The target is a globin from an unclassified Hahella, possibly one domain of the full protein.

Target sequence: MNDNSTRLVSEYNLNTFRDSFARCFCDVDSDVRFVDDFYVRLKASDANVSAIFNRRPIERQVHAVRSAVYALEEYATNGRPDDTLRLIEASHNHQTMGLTPCMYELWLSCLLETVLRHDHAYSDEVRQAWELTLRPGIDYLKQTLIAEIHVAEDIEEGKTNAPE

Starting nanobody, numbered sequentially along the chain: EVKLVESGGGLVQPGGSLRLSCAASGSASSLFVMGWYRQTPGKQRDLVADILRKGFAIYGDSVKGRFTISRDNTKNTVYLQMNSLKPEDTAVYYCYGVTFADEEYWGQGTQVTVSS

Backbone model:
């Protein structure tokens, strides 16, 4: 049975990403260092984004980052969201969190910059592999958020434009 | 809301094995982390092991190599296989789960006693 039509990233890039991930997240201490550095960058880039994502004890922050990366990788391999990505989508909706599509871009950008500092075998190929692997799931999250915003605007417009 | 129910505790000789189970009900699919803490009288709860939905696990130092945690997402159940048990492993074992909104849920605990 062959389902190559569902994969959104090349096997080469996926394997390059997986090797780099293993170099960055190889034990508890490396996980903590990576995630701590990541949230320092996120806070420096936008305090509102940091406030949304940086409310947890460090071990839960590590769990959250690992869960998100695994869910985004799964989306790239299967072309559809797994249970974890659906939970992330549900927990990050615009109405309860104030999340915007550009905040997902900042999250990804900060993550890629953190890989640069923590992957001892960093290269342009590594950066490309991370982006190509994670981008499809990030775009999925952005599109679901955009659709939520449009539904809210349509309801508000319908209320003001319902002449009967 | 989530309800956690542990089972599988009991009395075992040193060197023996036990398998704990924890079944989650209610909105149990919302738990991205499930795991086990243990507590002896007069002490704080210590992490035994926890596990993400995708199978990544973290173990407390005192149980590495002897205990194995696993998770069945279709049954919303987490398991703890405890091998090479020692008297020091005697404790009440609590199942716990955490949501992305940082809501914590705890079971009532199951006693494990390792005694010669």

All structures and outcomes described here are model predictions, and none comes from an experiment.

## Round 1: F100Q

F100Q, in the nanobody's CDR3, is predicted to be harmful. It trades an aromatic ring for a polar amide, but neither the starting design nor the mutant is placed on the target with confidence, so no contact can explain the difference. The starting sequence remains the working design.

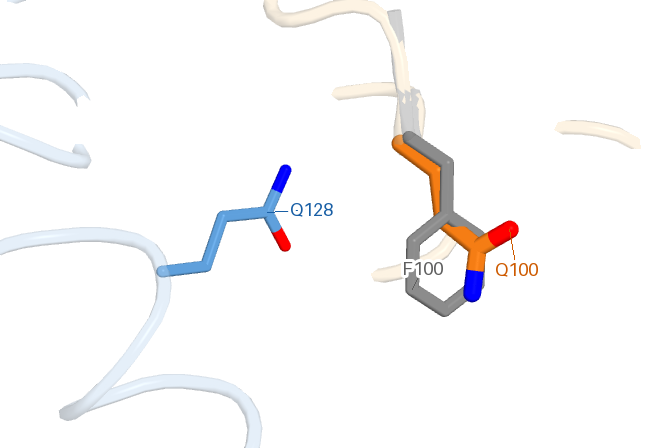
F100Q near target Q128, with the old binder laid onto the new pose; close-ups show the old side chain in gray, the new in orange and target residues in blue. Dashes in these pictures mark polar contacts in a single prediction; the text follows the consensus of the predictions, so the two can differ.

## Round 2: D102T

With D102T, also in CDR3, the model finds the nanobody less likely to bind. Threonine removes a negative charge and adds a branch near the backbone. The binding position is still uncertain, leaving the cause unknown, and the mutation is dropped.

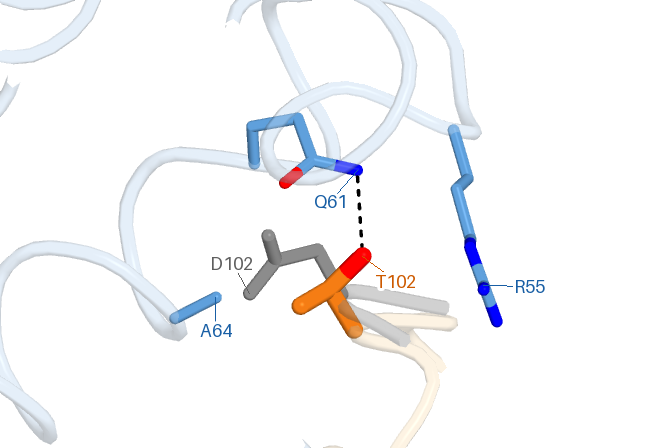
D102T with target R55, Q61 and A64, the old binder laid onto the new pose.

## Round 3: D102S

D102S is predicted to be harmful too. Both small hydroxyl residues fare worse than aspartate, which hints that its charge is useful, though there is no reliable pose to check this against. D102 stays.

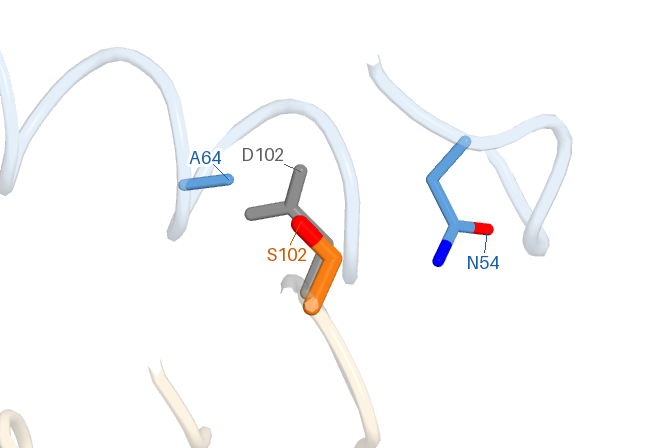
D102S with target N54 and A64, the old binder laid onto the new pose.

## Round 4: F32N

F32N, in CDR1, makes the nanobody far more likely to bind, by the model. A confident pose appears, in which N32 forms a hydrogen bond with S67 on a target helix. A compact amide is a natural partner for a serine hydroxyl, and the bulky phenylalanine may have hindered a close approach, although the earlier model is too uncertain to show this. F32N enters the working design.

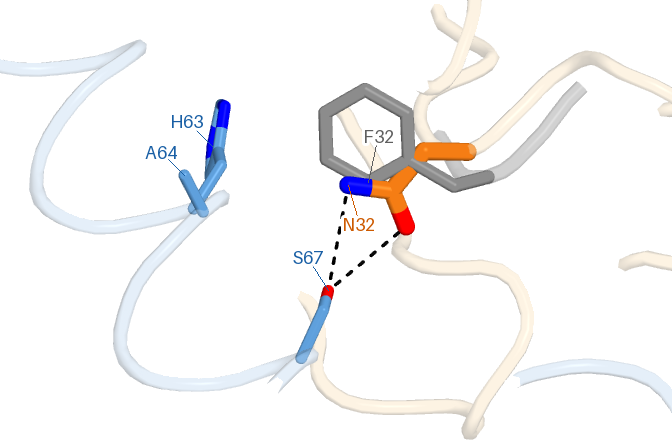
F32N with target H63, A64 and S67.

## Round 5: L52D

L52D, in CDR2, is predicted to be helpful and is kept. Leucine packed against target H63, whereas aspartate only grazes target H63 and S67. The neighboring contacts shift as well: binder F56 now rests on target H63, binder I58 meets target E59 and H63, and binder K54 loses its packing with target T84.

Since position 52 itself makes less contact, the gain may come from how the rest of CDR2 settles against the helix.

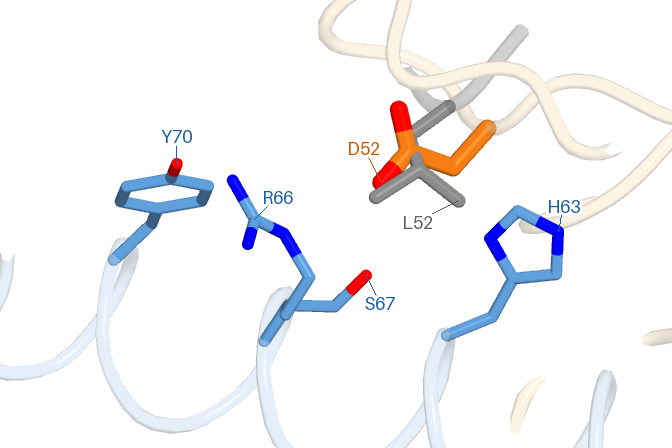
L52D with target H63, R66, S67 and Y70.

## Round 6: S30I

The model is essentially indifferent to S30I in CDR1. Serine only brushes target L87, and isoleucine does the same. A hydrophobic side chain could in principle pair well with leucine, but this position seems too peripheral to profit. The working design keeps S30.

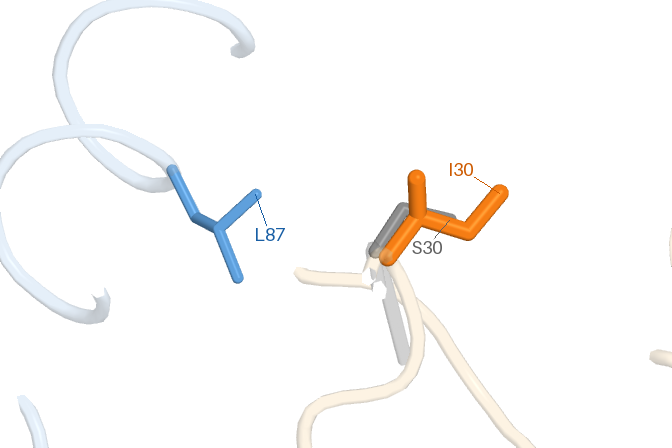
S30I beside target L87.

## Round 7: F56R

F56R, in CDR2, leaves the nanobody far less likely to bind, by the model. The phenylalanine ring lay against target V62, H63 and R66, and with arginine the complex can no longer be modelled confidently. A plausible reading is that the mutation removes a flat, nonpolar surface while bringing a positive charge close to target R66. F56 is retained.

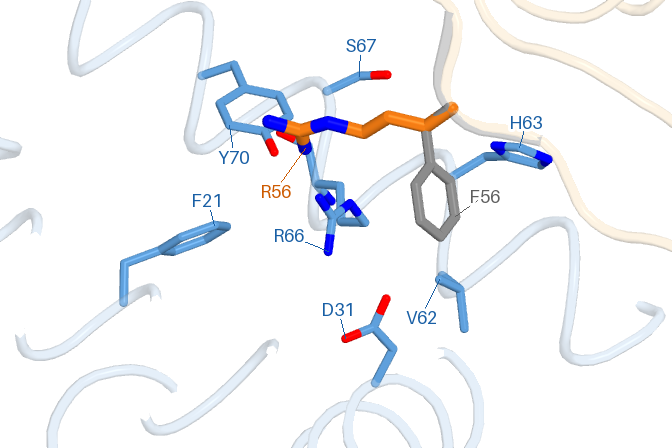
F56R with target F21, D31, V62, H63, R66, S67 and Y70, the variant laid onto the earlier design's pose.

## Round 8: E104N

E104N, in CDR3, is predicted to be very harmful. Glutamate both packed against target R60 and formed a salt bridge with it, while the mutant has no dependable pose. Asparagine is neutral and shorter, so it gives up charge and reach together. Either loss could matter, and the working design holds on to E104.

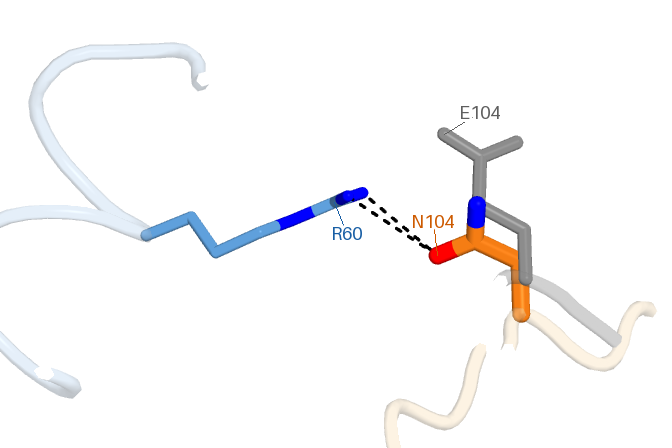
E104N beside target R60.

## Round 9: I58H

By the model, binding becomes much less likely with I58H in CDR2. Isoleucine fitted against target E59, V62 and H63, but with histidine the model loses confidence in the placement. A flat, polar ring is probably a poor substitute for a branched hydrocarbon on this patch. The mutation is discarded.

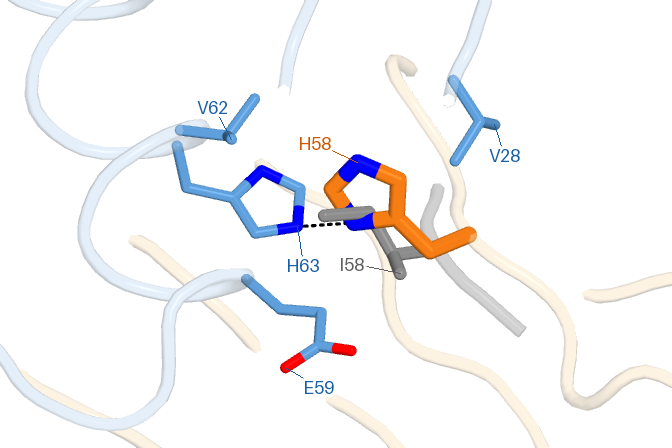
I58H with target V28, E59, V62 and H63.

## Round 10: D52I

D52I is predicted to be harmless, with no clear benefit. Where aspartate made only glancing contact, isoleucine packs against target H63, S67 and Y70. Binder K54 gains a salt bridge to target E74 and packing with target T84, while binder F100 loses its contact with target S67.

More contact does not automatically mean a better prediction. Because isoleucine matches aspartate, the advantage over leucine in round 5 is unlikely to be simply a matter of charge; side-chain shape and the seating of the loop may count. D52 stays.

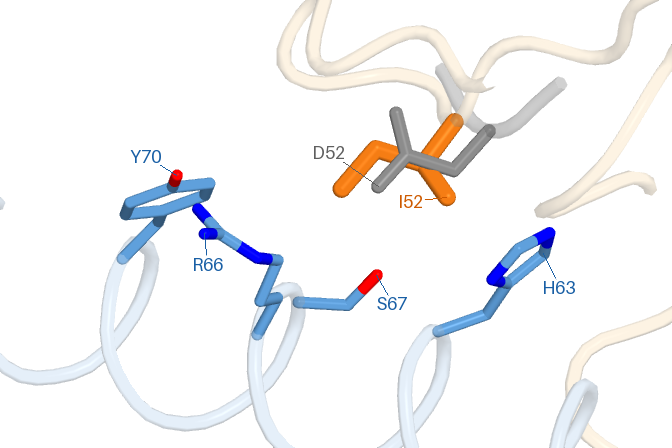
D52I with target H63, R66, S67 and Y70.

## Round 11: K54Y

The nanobody is more likely to bind, by the model, with K54Y in CDR2. Lysine formed a salt bridge with target D82. Tyrosine keeps that partner through a hydrogen bond, makes another to the backbone of target A71, and packs against target S67, Y70, A71 and T84.

This part of the target offers both a surface to cover and polar groups to satisfy. A ring tipped with a hydroxyl can do both, which apparently outweighs the lost charge pair. K54Y joins F32N and L52D in the working design.

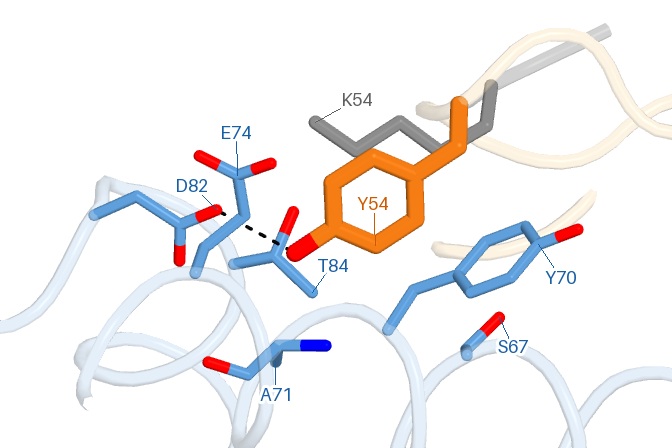
K54Y with target S67, Y70, A71, E74, D82 and T84.

## Round 12: S30R

S30R makes no appreciable difference to the prediction. Despite its length and charge, arginine just skims target L87, as serine did, and finds no new partner. It is not carried forward.

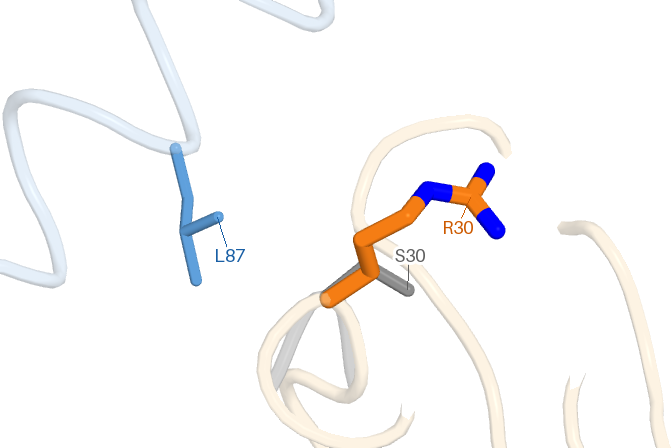
S30R beside target L87.

## Round 13: I58V

The model rates I58V as harmful. Valine is only one carbon smaller than isoleucine, yet the packing against target E59, V62 and H63 dwindles to a faint touch on H63. Together with the larger setback from histidine, this suggests that the site needs both aliphatic character and enough length to reach the helix. I58 remains.

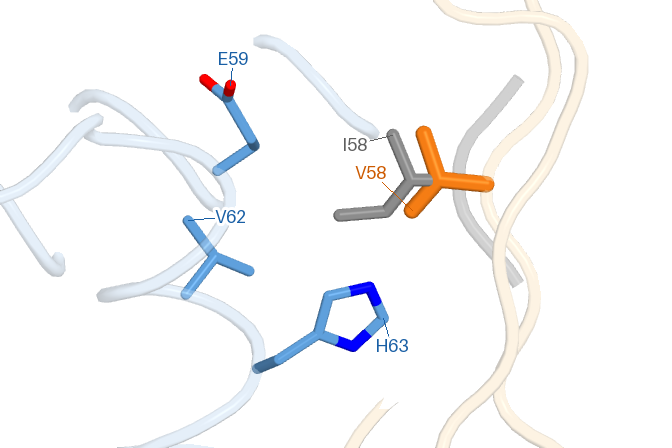
I58V with target E59, V62 and H63.

## Round 14: F56L

F56L lowers the modelled likelihood of binding. In the working design, phenylalanine packs against target H63 and R66; leucine keeps R66 and picks up target Y70, but lets go of H63. Leucine costs less than arginine did, so nonpolar bulk seems to do part of the job, with the aromatic ring better suited to lying against the histidine. F56 stays in place.

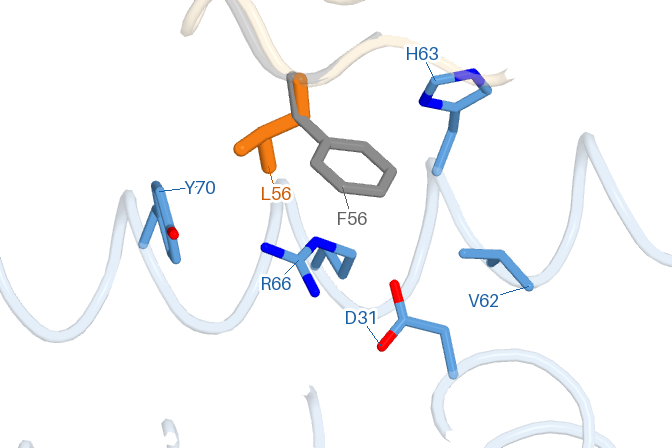
F56L with target D31, V62, H63, R66 and Y70.

## Round 15: S30N

S30N is predicted to be neither helpful nor harmful. Asparagine, like serine, makes only marginal contact with target L87. Hydrophobic, charged and polar replacements have all behaved alike, as expected at the edge of an interface, and S30 is kept.

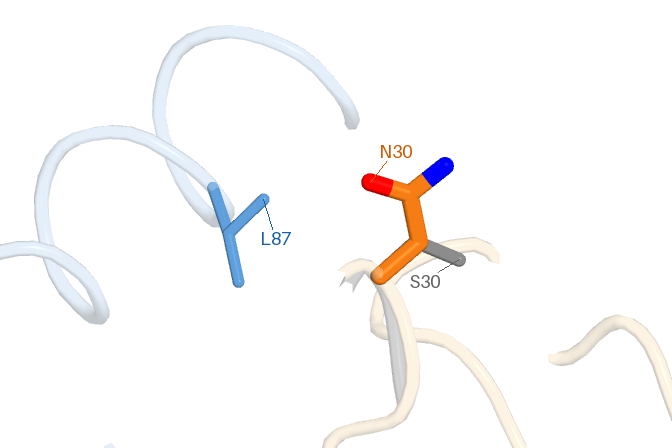
S30N beside target L87.

## The final design

The best design overall carries F32N+L52D+K54Y. By the model, it is far more likely to bind than the starting nanobody, and its interface is predicted with confidence.

Final sequence: EVKLVESGGGLVQPGGSLRLSCAASGSASSLNVMGWYRQTPGKQRDLVADIDRYGFAIYGDSVKGRFTISRDNTKNTVYLQMNSLKPEDTAVYYCYGVTFADEEYWGQGTQVTVSS

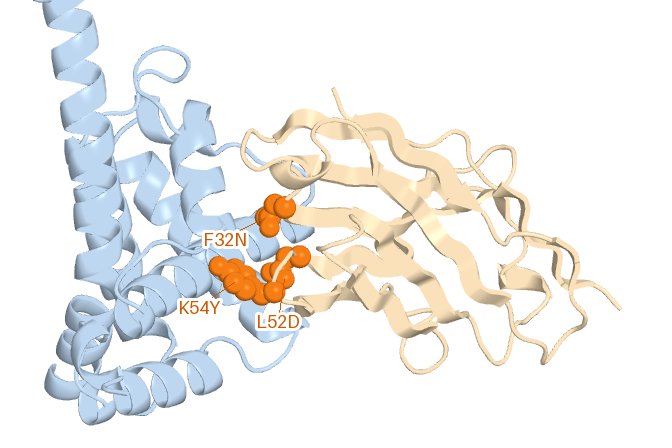
The whole final complex, with the target in pale blue, the binder in pale orange and the side chains that differ from the start as orange spheres.

## What this target wants from a binder

The predictions favor close packing along the target helix from E59 to A71, especially around H63. Binder F56 and I58 are central, with an aromatic ring preferred at 56 and a sufficiently long aliphatic side chain at 58. Binder V33 and D50 also meet target H63, and framework L47 meets target E59, though these were never varied.

Near target S67, the model favors compact, polar asparagine at binder position 32. Binder D52 also hydrogen-bonds to that serine in the final complex, but isoleucine did about as well when tried. At position 54, tyrosine is preferred to lysine, linking the helix to target D82 and T84.

CDR3 is predicted to need acidic side chains facing the target's arginines: E104 pairs with target R60, and D102 with target R55 and R60. Binder F100 covers target T84, L87 and I88, which suggests keeping it large and hydrophobic. The evidence at 100 and 102 is weaker, since both were mutated before a confident pose existed.

The predictions argue against phenylalanine at binder position 32, leucine at 52, smaller or polar replacements at 56 and 58, and removing the CDR3 acids. They show little to gain at position 30.